Student: The target is UPF0122 protein lin1916 from Listeria innocua serovar 6a.

Target sequence: MFEKTNRMNLLFDFYQELLTTKQKSYVSFYYLDDYSLGEIAEEFEVSRQAIYDNIKRTEESLEKYEEKLGMLRKYQQREKLFDQLEAQLTKKNFLDEQVKDTLEQLKNID

Starting nanobody: EVQLVESGGGVVQPGGSLRLSCAASGFTSSIKVMYWYRQAAGIERELIASILRGGKAKYVDSVKGRFTISRDNSENTMYLQMNSLRAEDTGLYYCAARDFSFAGGGLYYWGQGTLVTVSS

The two are predicted to dock like this:
């Protein structure tokens, strides 16, 4: 449960622009702002079930986007490789400020 | 576009009270949630309270029972009543709002911050 919440936050960060405004609103209130289904339902004047159903379909869409696009998986792989490269450069005393800056720029590409 | 302006910060003794205000202007009808964040020196900005347009509020544990968030939708203003202030409450307090009507994934609008210093 804790791990799934963290995963949904990460998938939302990558794929939120593929979601409708309603999907973004409900998922972000639920996962990012920690409001309950009932609280969201009251704010939007819809049923708790409608909020739940929308969130569940949105979760499925985010997972399907990740299955097809792999942005989270690739990001995690890149982070691991950058950490390894940084450690190797540090061990050989090649990690000066210029190289460190280049590594940070690479980590922050998309 | 939404603009947020905080006010009400100042210097207060431990145990004292302050009331912060956040005035929102611009296209405010699409804003469903507003927030108070704070940032102590050398620490990342942290969420401390949020409030829905309908008035439902949430607080982090460290401020529950001492801080009360409220909003006046007719004046587009949010408030933070801070009671029983402690030295660890010292920091820069930011008002924030999320607007889900635009691309950008819940783009945050931020105020400039208002400084609260709790010292004897």
């Amino acid at each position: 449960m804790f791990e799934k919440t963290n995963r949904m936050n990460l998938l939302f960060d990558f794929y939120q622009e593929l979601l409708t405004t309603k999907q973004k609103s409900y998922v972000s209130f639920y996962y990012l702002d920690d409001y309950s289904l009932g609280e969201i339902a009251e704010e939007f004047e819809v049923s708790r079930q409608a909020i739940y159903d929308n969130i569940k379909r949105t979760e499925e869409s985010l997972e399907k986007y990740e299955e097809k696009l792999g942005m989270l998986r690739k990001y995690q792989q890149r982070e691991k490789l950058f950490d390894q490269l940084e450690a190797q450069l540090t061990k050989k005393n090649f990690l000066d400020e210029q190289v460190k800056d280049t590594l940070e720029q690479l980590k922050n590409i998309d | 576009e939404v603009q947020l302006v905080e006010s009400g910060g100042g210097v207060v003794q431990p145990g004292g009270s302050l009331r912060l205000s956040c005035a929102a202007s611009g296209f405010t009808s699409s804003i469903k949630v507003m927030y108070w964040y704070r940032q102590a020196a050398g620490i990342e900005r942290e969420l401390i309270a949020s409030i829905l347009r309908g008035g439902k509020a949430k607080y982090v544990d460290s401020v529950k029972g001492r801080f009360t968030i409220s909003r006046d939708n007719s004046e587009n203003t949010m408030y933070l009543q801070m009671n029983s202030l402690r030295a660890e409450d010292t920091g820069l307090y930011y008002c924030a709002a999320r607007d889900f009507s635009f691309a950008g994934g819940g783009l945050y609008y931020w105020g400039q911050g208002t400084l609260v210093t709790v010292s004897s």

Tutor: Every structure and binding outcome here is a computed prediction, not a measurement.

Student: What happens when the binder takes K32I, L52Y, K56N and G105S?

Tutor: Predicted binding is unchanged and poor. Neither this variant nor the starting design docks convincingly, despite changes in all three CDR loops, so the start remains the template.

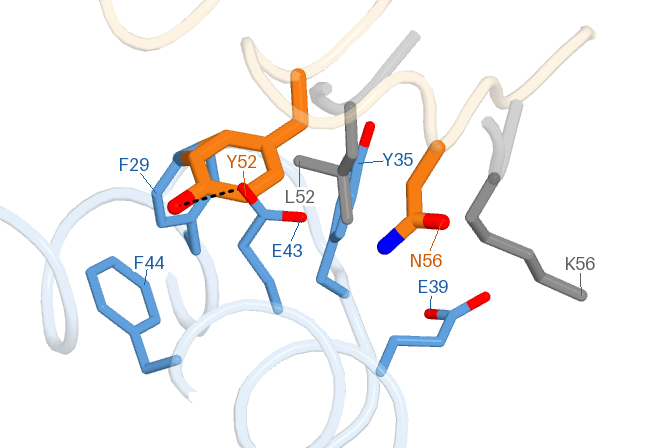
L52Y and K56N with target F29, Y35, E39, E43 and F44; old side chains are gray, new ones orange and target residues blue. In every panel, a dashed line is a polar contact in that particular model; some don't hold up in repeat predictions, and the text doesn't count them.

Student: And Y35N in the binder's CDR1?

Tutor: It ranks just as poorly. With either tyrosine or the smaller asparagine, there is no reliable interface to interpret.

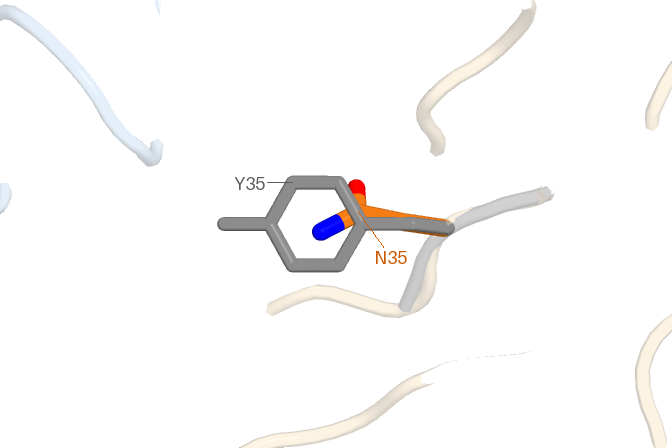
Binder change Y35N, with no target residue near enough to draw.

Student: What about K32P, in the same loop?

Tutor: That ranks better and becomes the template. The binder now has a credible placement, although P32 only grazes target F29. Proline restricts the backbone, so it may help by shaping CDR1.

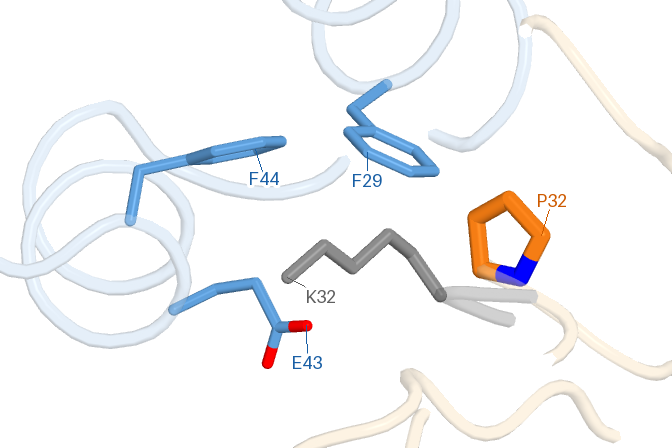
K32P with target F29, E43 and F44.

Student: Suppose I31L and P32Q come with A103R and G104R in CDR3.

Tutor: Predicted binding is slightly reduced, and the docking becomes uncertain. In the template, I31 has no steady partner, while A103 and G104 brush target E17. Arginines might suit that acid, but any benefit may be offset by their bulk or by losing the proline.

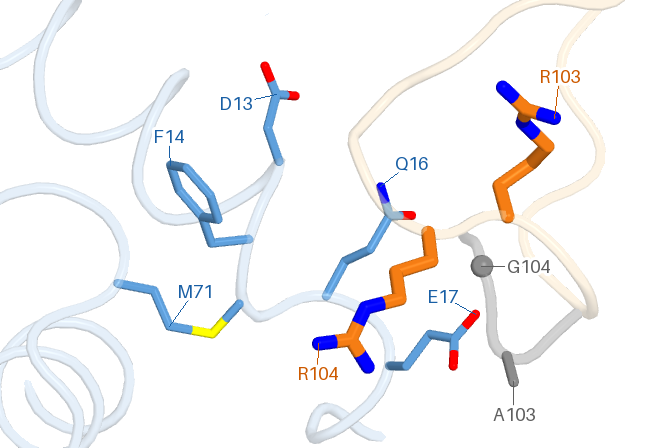
G104R and A103R with target D13, F14, Q16, E17 and M71.

Student: How do G54A and K56R fare in CDR2?

Tutor: The pair ranks worse. The template's G54 backbone hydrogen-bonds to target E43, and K56 lies against target Y35 and E39 while forming a salt bridge with target E42. Arginine keeps the charge, yet the variant has no dependable placement, leaving the cause unclear.

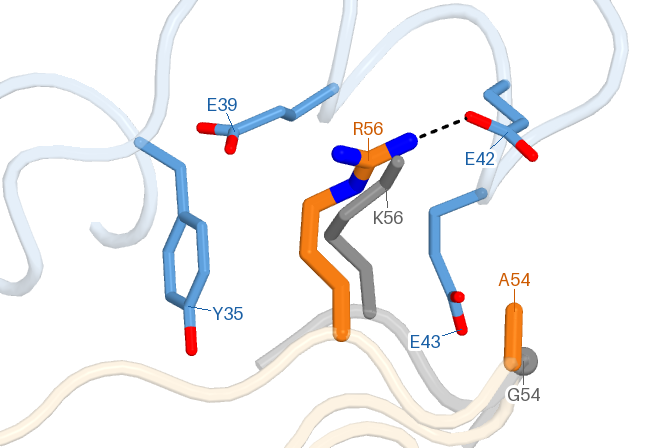
K56R and G54A with target Y35, E39, E42 and E43.

Student: What do A103P and G106T do in CDR3?

Tutor: They are predicted to stabilize the complex, and both enter the template. Where G106 only skims target Q16, T106 hydrogen-bonds to it through backbone and side chain. Binder F100 also gains a backbone hydrogen bond with target K24. P103 has no steady contact but may stiffen the loop, so either change could contribute.

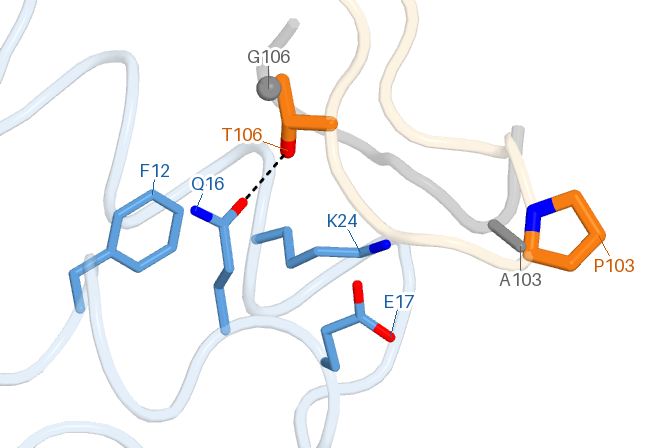
G106T and A103P with target F12, Q16, E17 and K24.

Student: And two histidines, L52H and R98H?

Tutor: Predicted binding is greatly reduced, with no trustworthy docking left. L52 in CDR2 normally rests against target F29, Y35 and E43, and R98 in CDR3 forms a salt bridge with target D33. Histidine is polar and mostly uncharged, so it probably substitutes poorly in one or both roles.

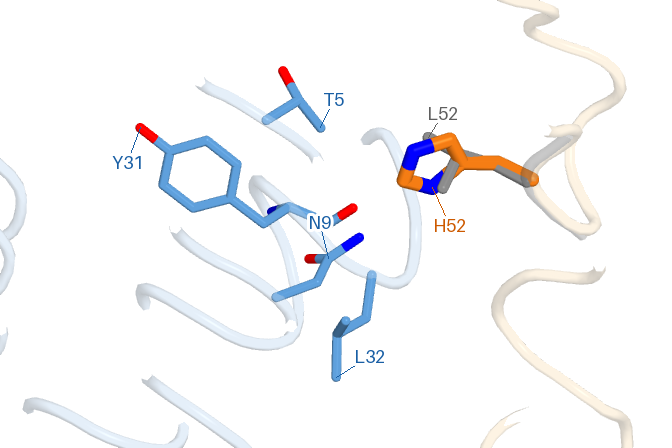
L52H with target T5, N9, Y31 and L32.

Student: What about F100Q alone?

Tutor: It is expected to be a much weaker binder. F100 in CDR3 covers target K24, S25, S28 and F29, along a helix. With glutamine the binder finds no convincing position, suggesting that this surface needs a broad, nonpolar side chain.

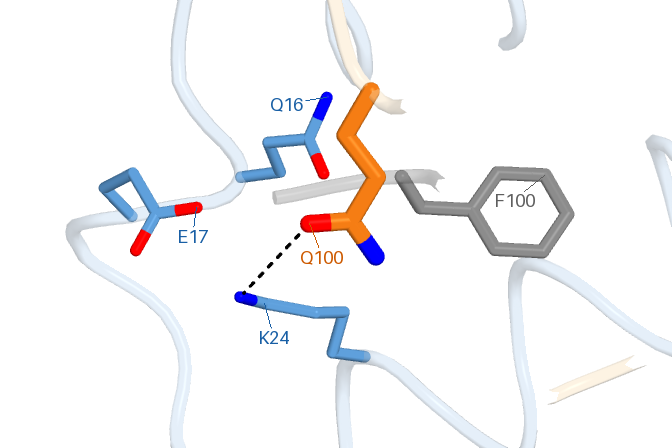
F100Q with target Q16, E17 and K24.

Student: What does G54A do by itself?

Tutor: It ranks worse. Alanine keeps the backbone bond to target E43 and adds packing there. Binder R53 gains a salt bridge to that glutamate, while K56 switches its bridge from target E42 to E39. These contacts don't explain the decline.

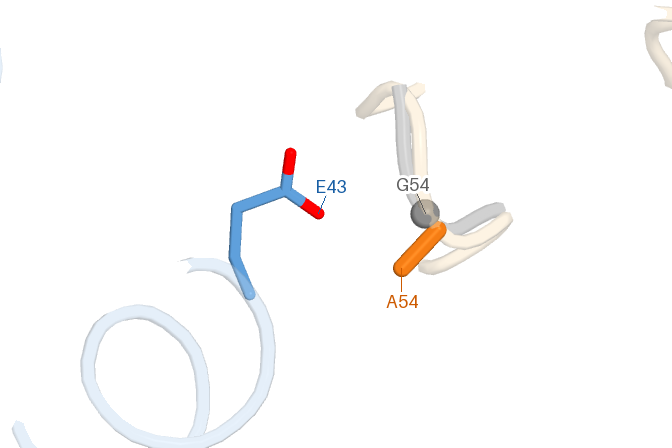
G54A with target E43.

Student: And G54A together with S30D, V33I and K56S?

Tutor: Predicted binding is improved, making this the template. I33 keeps valine's contact with target F29 and also reaches target D33. S56 gives up the salt bridge but makes a backbone hydrogen bond with target Y35, as does binder I51. A54 packs against target E43, D30 has no steady partner, and binder F102 and G105 gain backbone bonds to target K24. Since G54A alone ranks worse, the benefit seems to depend on its companions.

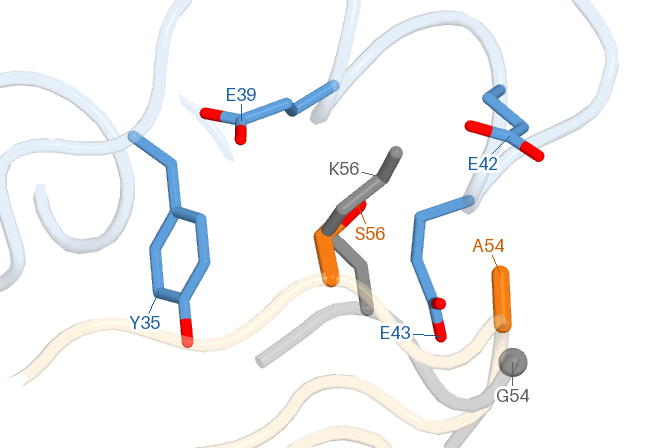
K56S and G54A with target Y35, E39, E42 and E43.

Student: What if P32Q accompanies the reversions I33V, A54G and S56K?

Tutor: That is predicted to destabilize the complex. Q32 meets target F44 and K56 regains its bridge to target E42, but V33 no longer reaches target D33 and G54 stops packing against target E43. The backbone bonds from binder I51 and G105 also disappear, and these losses may outweigh the gains.

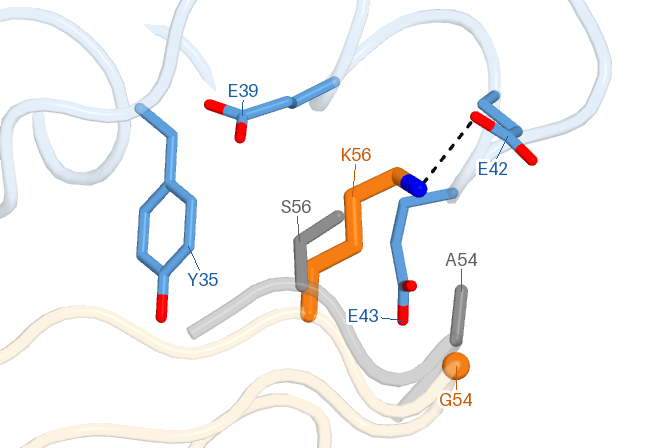
S56K and A54G with target Y35, E39, E42 and E43.

Student: How about K58F in CDR2?

Tutor: It ranks worse. K58 hydrogen-bonds to the backbone of target D34, lies against target Y35 and forms a salt bridge with target E39. Phenylalanine still packs against that target loop but lacks the charged tip, which probably matters in such acidic surroundings.

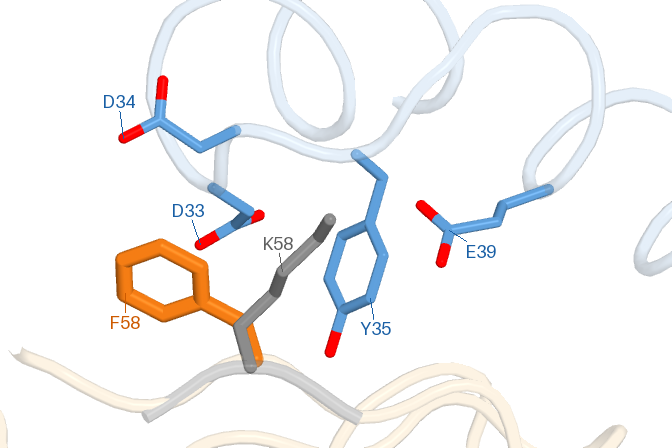
K58F with target D33, D34, Y35 and E39.

Student: And S56K on its own?

Tutor: A weaker binder is expected. Lysine adds a salt bridge with target E39, but binder I51 loses its backbone bond to target Y35, and F102 and G105 lose theirs to target K24. In this template, the small serine apparently allows a better overall fit.

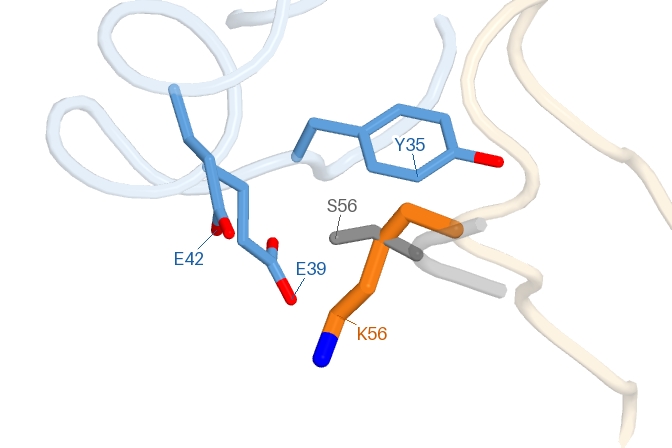
S56K with target Y35, E39 and E42.

Student: What comes of R53H, S56Y, G104R and G105Q?

Tutor: The variant ranks far worse. H53 keeps the backbone bond to target E43, Y56 adds a hydrogen bond to target E42, and R104 merely brushes target E17. Binder F102 and Q105 lack the template's bonds to target K24, with Q105 turning to target E17, and I51 loses its bond too. Larger side chains may displace the loops, though no single change can be blamed.

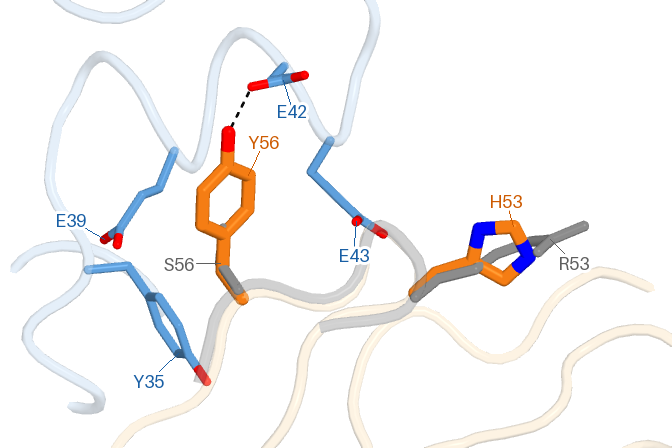
S56Y and R53H with target Y35, E39, E42 and E43.

Student: What about I33V with R53L?

Tutor: Predicted binding is slightly reduced. L53 preserves the backbone bond to target E43, which needs no particular side chain. The shorter V33 loses target D33, while binder S56 trades its packing against target Y35 and E39 for hydrogen bonds to target E43, perhaps partly compensating.

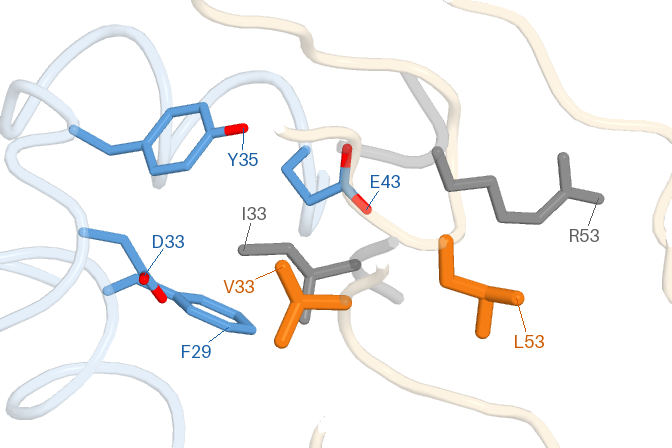
I33V and R53L with target F29, D33, Y35 and E43.

Student: And I31L, I33L, S56K and T106G?

Tutor: Together they are predicted to destabilize the complex severely, and the binder has no reliable placement. T106G removes the hydroxyl that bonds to target Q16, I33L reshapes a side chain lying against target F29 and D33, and S56K is already unfavorable alone. The costs may add up.

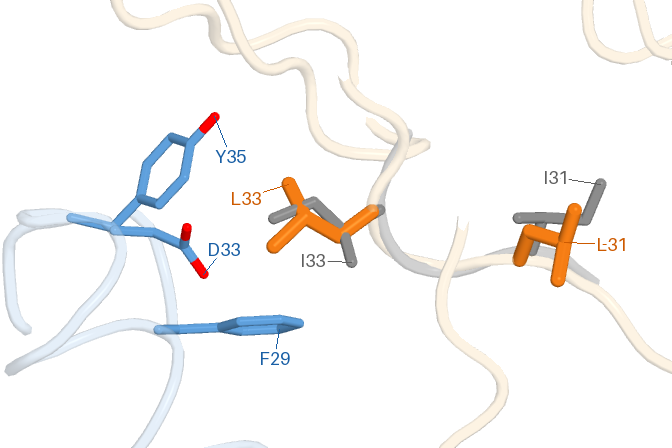
I33L and I31L with target F29, D33 and Y35.

Student: How does L52Y with G104R do?

Tutor: It is expected to be a far weaker binder, with no credible docking. Tyrosine may be too large for leucine's place among target F29, Y35 and E43, or arginine may disturb CDR3 where glycine skims target E17 and K24.

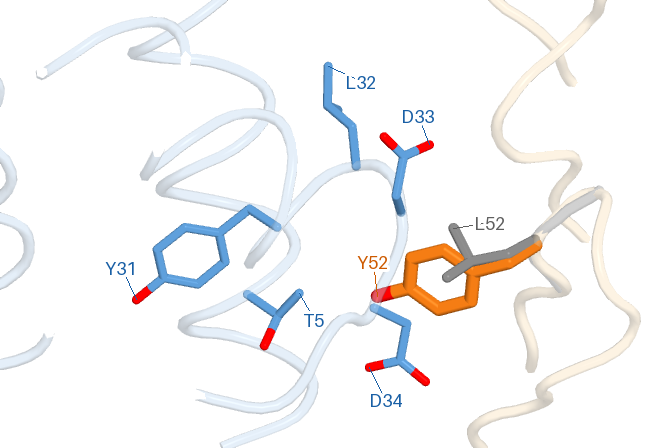
L52Y with target T5, Y31, L32, D33 and D34.

Student: What if the binder takes Y35N, S50F, I51V and A57M?

Tutor: It ranks worse and docks differently. Binder Y35 hydrogen-bonds to target D33 in the template, while S50 and I51 bond to target Y35. In the variant, N35, V51 and M57 have no steady contacts, and F50 lies against target F2, T5 and N6. Losing both hydroxyls may help release the original site.

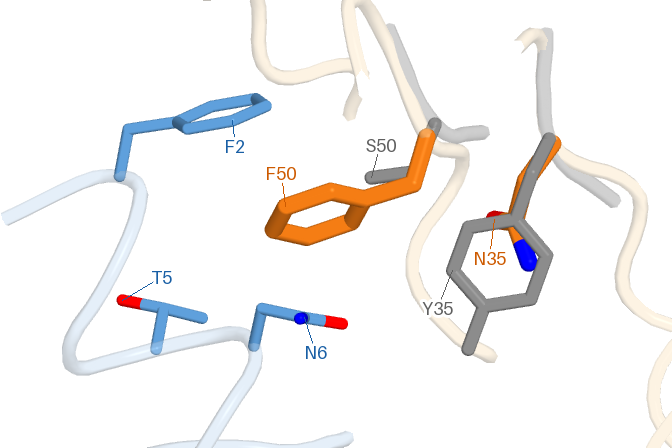
Binder changes S50F and Y35N with target F2, T5 and N6.

Student: Which design is best overall?

Tutor: The template carrying S30D, K32P, V33I, G54A, K56S, A103P and G106T. It ranks far better than the start, and its interface is predicted with moderate confidence.

Its sequence: EVQLVESGGGVVQPGGSLRLSCAASGFTSDIPIMYWYRQAAGIERELIASILRAGSAKYVDSVKGRFTISRDNSENTMYLQMNSLRAEDTGLYYCAARDFSFPGGTLYYWGQGTLVTVSS

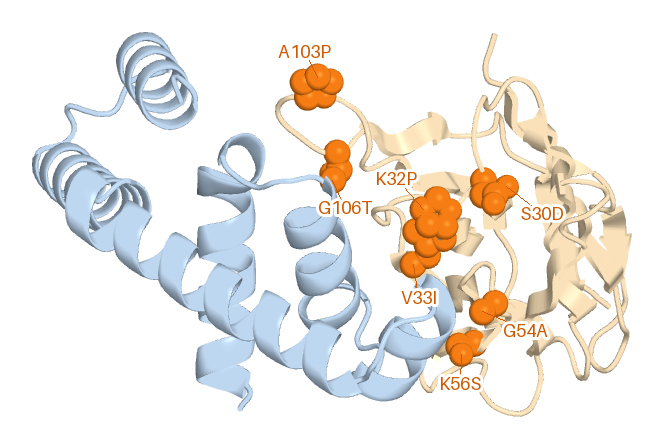
The whole final complex, target pale blue and binder pale orange, with side chains that differ from the start as orange spheres.

Student: What does this target want from a binder?

Tutor: The predictions favor nonpolar packing around target F29, supplied by binder I33, L52 and the aromatic F100. Beside that patch they favor positive charges, with binder R98 meeting target D33 and binder K58 meeting target E39. Hydroxyls on binder Y35, S50 and T106 suit target D33, Y35 and Q16, respectively.

They also favor proline at binder position 32 and a small serine at 56, probably to position the loops, whose backbone bonds reach target K24, Y35 and E43. They argue against polar replacements for binder F100 or L52, against removing the charge of K58, and against bulk at G104 and G105, although the evidence for L52 and the glycines comes only from combined changes. An extra salt bridge is no guarantee of better predicted binding, especially when backbone hydrogen bonds are lost along the way.